Student: The target is a helix-turn-helix protein from Clostridiaceae.

Target sequence: MVLVANTNEFNKLKKELGLNYSQLAQKIGVSRTQLWRVLNQQCVPGEQFITGFKIAFPNCEFEKFFLLQTLQQSDTQSTA

Starting minibinder sequence: PLSPEDQELASTAADFIVQKVRENGPGVLEYHLREVAEQLKDDLPGVPAAVEREARRRVAEMLAQ

A model of the two together, with the target as the first chain:
């Protein structure tokens, strides 16, 4: 099992707060490329992403935004 | 001109799209290219189109090999 970002919840958050993609990445403390990779399940969210999310959005429920998922057969993934 | 970060994003998106085209056929190319631009649509002016254009160029190169 791996931790994956729940992309729908991140999109809802971005919309509710009126953030664009760059602003969301900046608030979390990652590059737009890293944000894109995480939200498109190209990599597992790393410590920087998770810590930055918790600091930027302390009132958001972690379990809504990060899901435990059975390993898919996506073999090209690595943490950025 | 694309920034280094925009170039990296286009390259990452192109790798993803090439994988999807190889898995699902060439018919999904336009869908995935449009999705890249849609994800970035509220970003800096011109950036979504420029990233999509660069990703399309890279995908075409990769598939020609």

Tutor: All the structures here are computed models of target and binder, so every binding outcome is a prediction rather than a measurement.

Student: What does the swap E5D do in the binder's first helix?

Tutor: It is expected to make little difference. E5 lies against the target's R32, forming a salt bridge and a hydrogen bond to its backbone, while the shorter aspartate only grazes R32 and T33. Those bonds seem dispensable, and the starting sequence remains the working design.

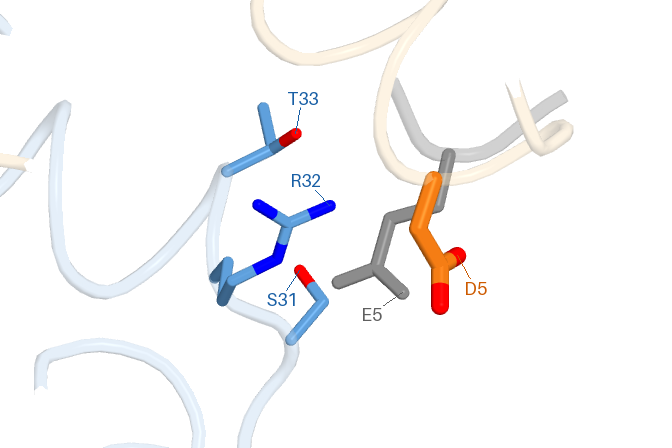
Binder swap E5D near target S31, R32 and T33, with the old side chain in gray, the new in orange and target residues in blue. The close-ups each come from a single predicted structure, whose polar contacts are dashed; the description keeps to bonds found in a majority of the models.

Student: How about D6G, E8R and F16Y together, all in helix 1?

Tutor: This variant is expected to hurt badly. Originally, D6 and E8 form salt bridges with target R32 and R37 respectively, and F16 rests on target W36 and Q42. Afterward, the binder has no reliable placement. Glycine may loosen the helix and arginine may repel R37, but no single swap can be blamed.

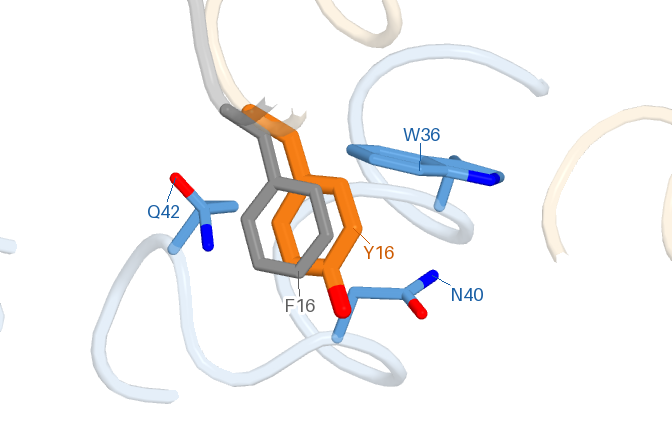
Binder swap F16Y beside target W36, N40 and Q42.

Student: And Q39E, in helix 2?

Tutor: Predicted binding stays about level, so the swap is not kept. Like glutamine, glutamate hydrogen-bonds to target W36 and N40, though its packing shifts from W36 to Y21. Added contacts from binder L9 and D43 bring no clear benefit.

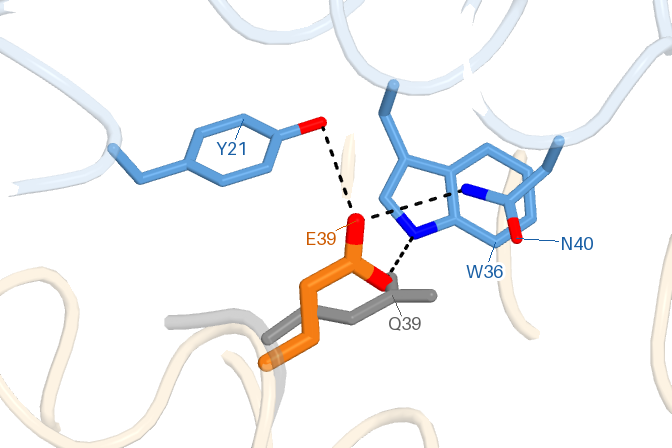
Binder swap Q39E among target Y21, W36 and N40.

Student: What about Q19H, in helix 1?

Tutor: It is expected to neither help nor hurt. Neither side chain holds a lasting contact with the target, and the working design stands.

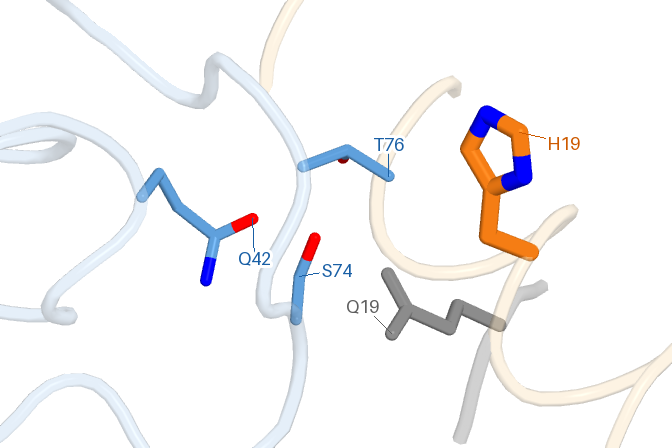
Binder swap Q19H with target Q42, S74 and T76.

Student: Suppose E8L and L9K in helix 1 come with V36S in helix 2.

Tutor: That is expected to hurt a great deal. In the working design, E8 touches target T33 and pairs with R37. L9 lies on target W36 while its backbone hydrogen-bonds to T33, and binder V36 just brushes the same tryptophan. The variant has no trustworthy bound arrangement. Losing a salt bridge and bringing lysine toward an arginine-rich surface are both plausible causes.

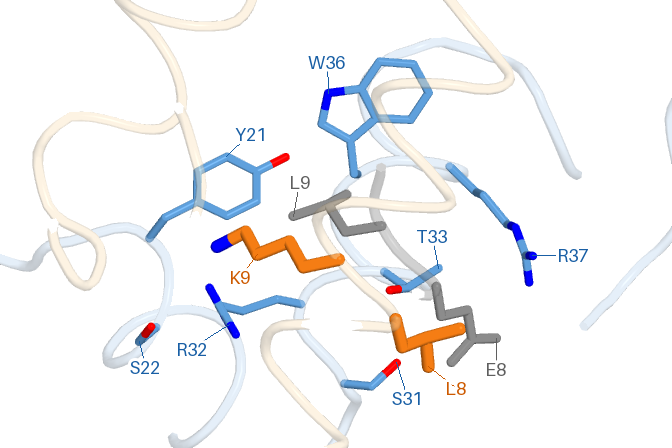
Binder swaps L9K and E8L, laid onto the working design's pose, near target R32, T33, W36 and R37.

Student: What if E5D and L9A are combined with D43A, in the loop after helix 2?

Tutor: These are also expected to hurt severely, and how the binder would sit becomes uncertain. Alanine removes most of the L9 side chain that covers target W36, and D43A removes the group that bonds to target S22 and R32. Since E5D alone is neutral, suspicion falls on the alanines, separately or together.

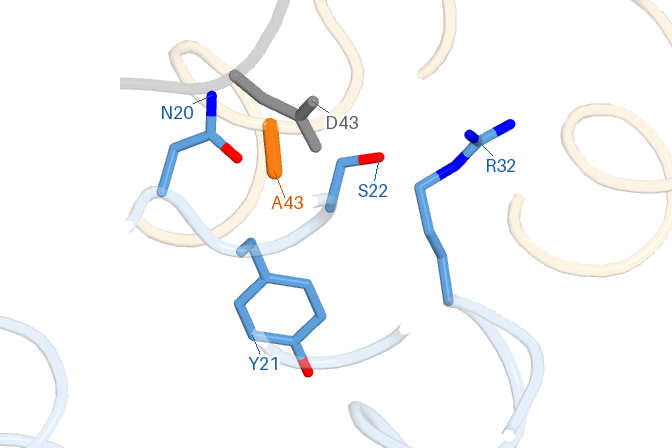
Binder swap D43A with target N20, Y21, S22 and R32.

Student: Back at binder position 19, what does Q19R do?

Tutor: No real change is expected. Arginine makes a hydrogen bond to target Q42 where glutamine has no stable partner, but an exposed bond may gain little over bonding to water. The starting sequence is still the working design.

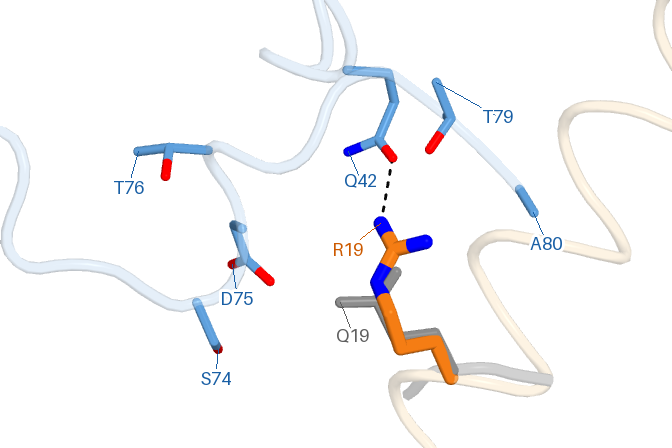
Binder swap Q19R with target residues including Q42, S74 and D75.

Student: How do E5D, Q39M and the loop swap K41G fare together?

Tutor: They are expected to help, and this variant becomes the working design. M39 gives up glutamine's hydrogen bonds to target W36 and N40 and nestles against both Y21 and W36. Binder V36 now packs against that tryptophan too, while T12 loses its hydrogen bond to target R37. D5 again only skims the target, and position 41 has no steady contact before or after. A flexible, nonpolar methionine against aromatic rings is an appealing explanation, though its effect is not isolated.

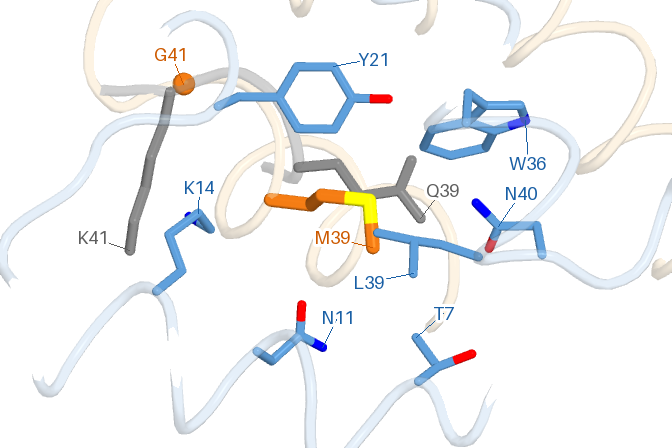
Binder swaps Q39M and K41G with target residues including K14, Y21, W36 and N40.

Student: From there, what does F16L do in helix 1?

Tutor: The expected effect is neutral, so F16 stays. Leucine meets the same target residues, W36, N40 and Q42, which suggests that this position can do its job without an aromatic ring.

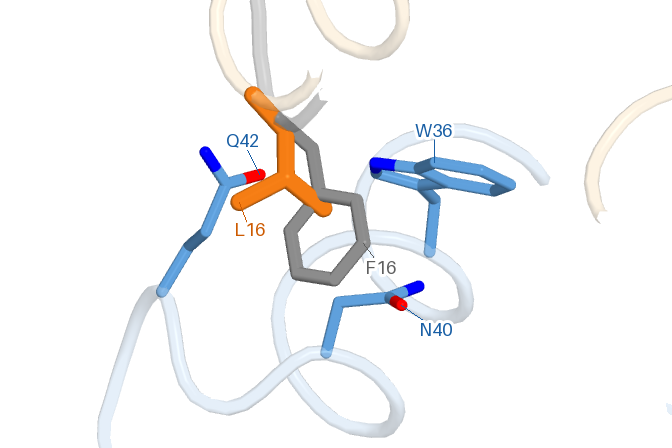
Binder swap F16L beside target W36, N40 and Q42.

Student: And E8W, in the same helix?

Tutor: That swap is expected to hurt, so E8 is retained. Both side chains lean on target T33, and the contacts alone don't explain the loss. Perhaps a negative charge suits the neighborhood of target R37 better than a bulky ring does.

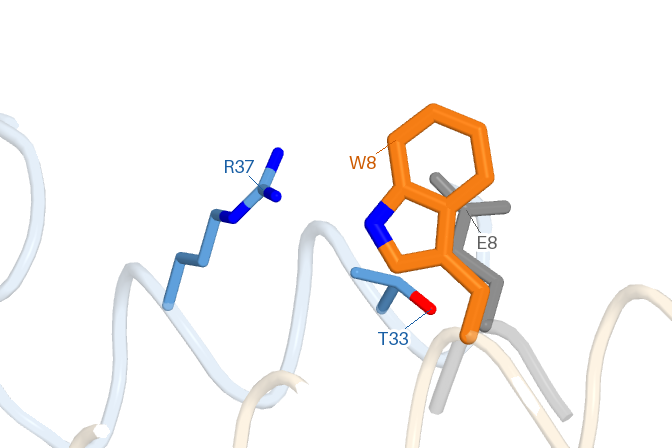
Binder swap E8W beside target T33 and R37.

Student: What happens with V36A, in helix 2?

Tutor: It is expected to help greatly, and it joins the working design. Alanine sits against the target's W36 just as valine does. The new contacts come from binder M39, which adds packing against target N40 and a backbone hydrogen bond to K14. The smaller side chain probably lets helix 2 settle more snugly, so trimming one residue can improve its neighbor's fit.

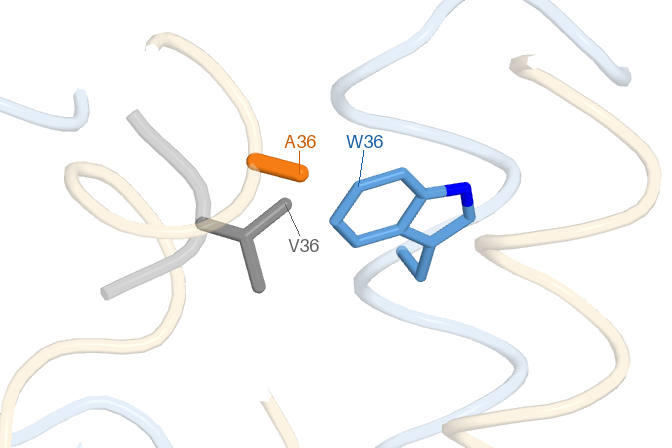
Binder swap V36A next to target W36.

Student: What about D5H, E8D and F16I, all in helix 1?

Tutor: Together they are expected to hurt substantially, and none is kept. H5 is as marginal a contact as D5, and D8 hydrogen-bonds to target T33 instead of packing there. I16 keeps target N40 and Q42 but exchanges W36 for R37. Binder L9 also loses its backbone bond to T33, and M39 loses the contacts it has just gained. The disturbance appears to spread across both helices, though which swap starts it is unclear.

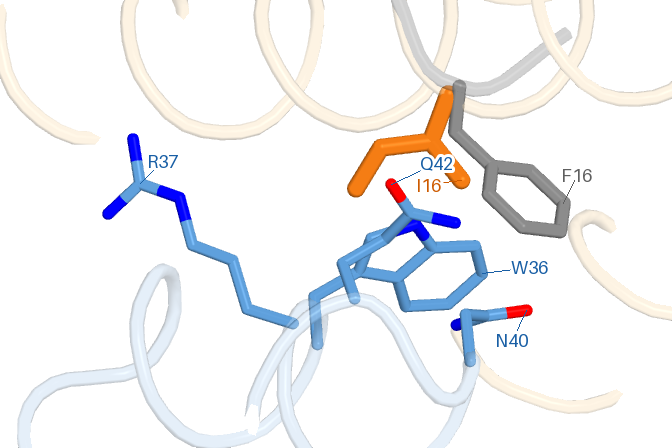
Binder swap F16I among target W36, R37, N40 and Q42.

Student: And D6L and T12W in helix 1, with P48V in helix 3?

Tutor: This set is expected to help, and all three enter the working design. L6 replaces a salt bridge to target R32 with packing against it, which arginine's hydrocarbon stem allows. W12 keeps threonine's contacts with target T33 and R37 and extends to Q42, adding packing and a backbone hydrogen bond. Position 48 has no steady target partner either way. Broader coverage by tryptophan may contribute, but the swaps share the credit.

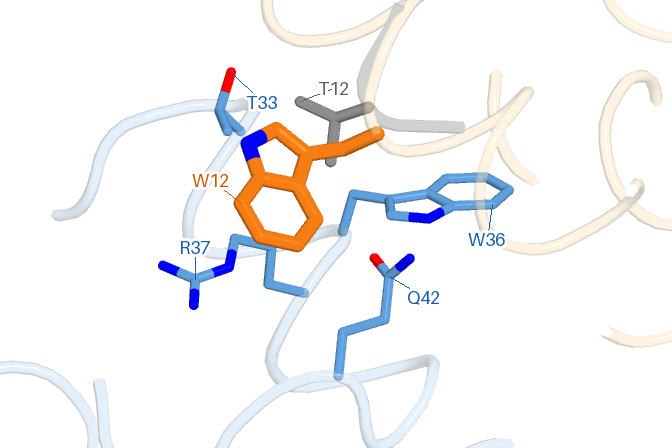
Binder swap T12W among target T33, W36, R37 and Q42.

Student: How do L6M and L9F in helix 1 fare with D43E in the loop?

Tutor: They are expected to hurt heavily and are dropped. Beforehand, L6 rests on target R32, L9 spans R32 and W36, and D43 hydrogen-bonds to target N20 and S22. With the swaps, no dependable complex emerges. Each keeps its general chemistry but adds length or bulk, so fit may be tight at one or more of these sites.

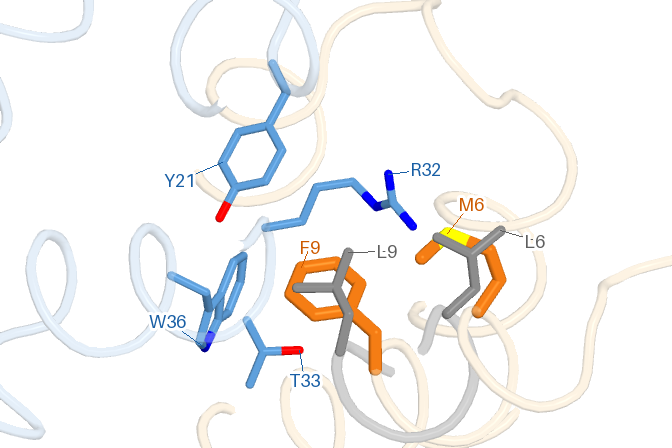
Binder swaps L9F and L6M with target Y21, R32, T33 and W36.

Student: What does W12P do in helix 1?

Tutor: Proline is expected to hurt sharply, so W12 stays. Tryptophan's packing across target T33, R37 and Q42 dwindles to glancing contact, and the backbone bond to Q42 disappears. Proline also lacks the amide hydrogen a helix relies on and may distort this one. New contacts from binder M39 and D43 do not compensate.

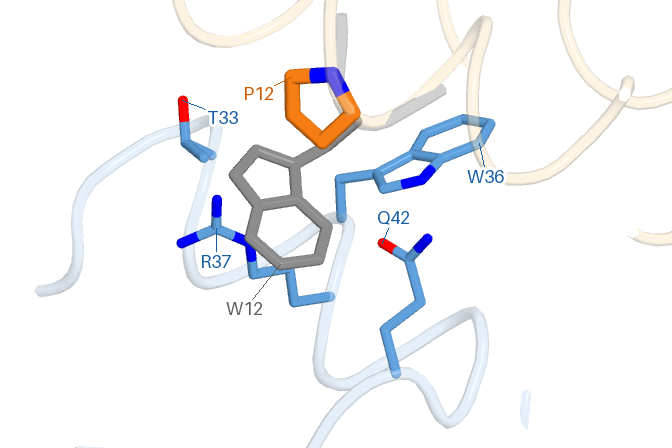
Binder swap W12P among target T33, W36, R37 and Q42.

Student: What about L6Q in helix 1, with A36Y and M39E in helix 2?

Tutor: That combination is expected to hurt a lot. In the working design, L6 meets target R32, A36 meets W36, and M39 lies across Y21, W36 and N40. The variant cannot be placed with confidence. Tyrosine may crowd a spot where alanine outperforms valine, and the other swaps make nonpolar contacts polar. Still, glutamate at 39 is about as good as glutamine in the starting design, so its charge alone is a doubtful explanation.

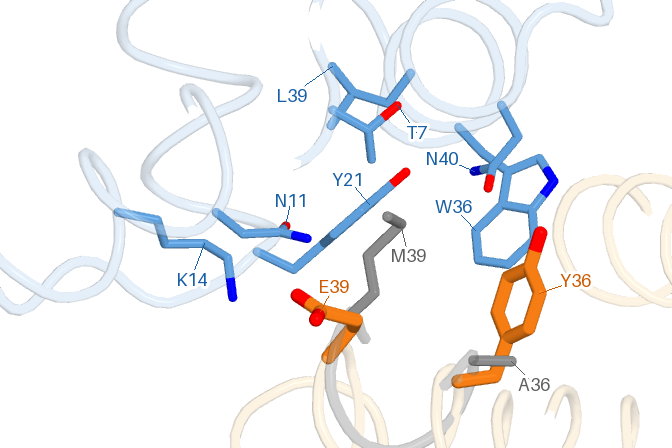
Binder swaps M39E and A36Y, laid onto the working design's pose, near target K14, Y21, W36 and N40.

Student: Which design comes out best overall?

Tutor: The working design carrying E5D, D6L, T12W, V36A, Q39M, K41G and P48V. It is predicted to bind far better than the start, and its interface is modelled with confidence.

Its sequence: PLSPDLQELASWAADFIVQKVRENGPGVLEYHLREAAEMLGDDLPGVVAAVEREARRRVAEMLAQ

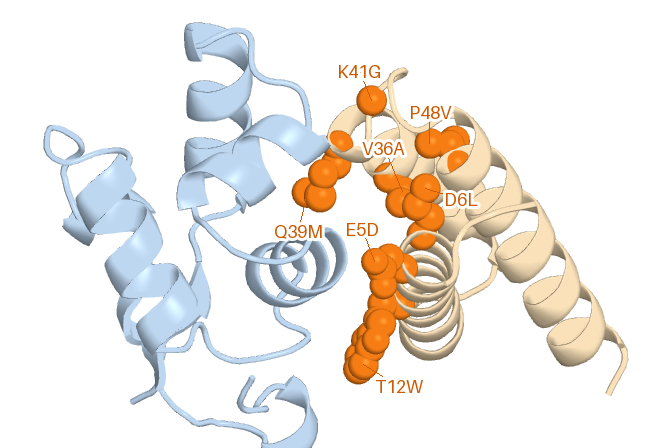
The whole final complex, with the target in pale blue, the binder in pale orange and side chains that differ from the start as orange spheres.

Student: So what does this target want from a binder?

Tutor: The predictions favor a nonpolar surround for the target's W36, supplied by binder L9, A13, F16, A36, M39 and L40, with M39, L40 and L44 also covering target Y21. Size matters within that patch. Binder position 36 does better with alanine than valine, 16 accepts phenylalanine or leucine, and the better designs have methionine at 39. Leucine is the safe choice at 9, since every variant replacing it fares far worse, though always alongside other swaps.

Around that core, the best design has leucine at 6 against target R32 and a broad tryptophan at 12 across T33, R37 and Q42. It keeps glutamate at 8, and a short aspartate at 43 for hydrogen bonds to target N20 and S22. Shortening the acid at binder position 5 or adding a hydrogen bond from 19 matters little. The predictions argue against proline at 12 and tryptophan at 8 and, less directly, against bulk at 36 or positive charges facing the target's arginines.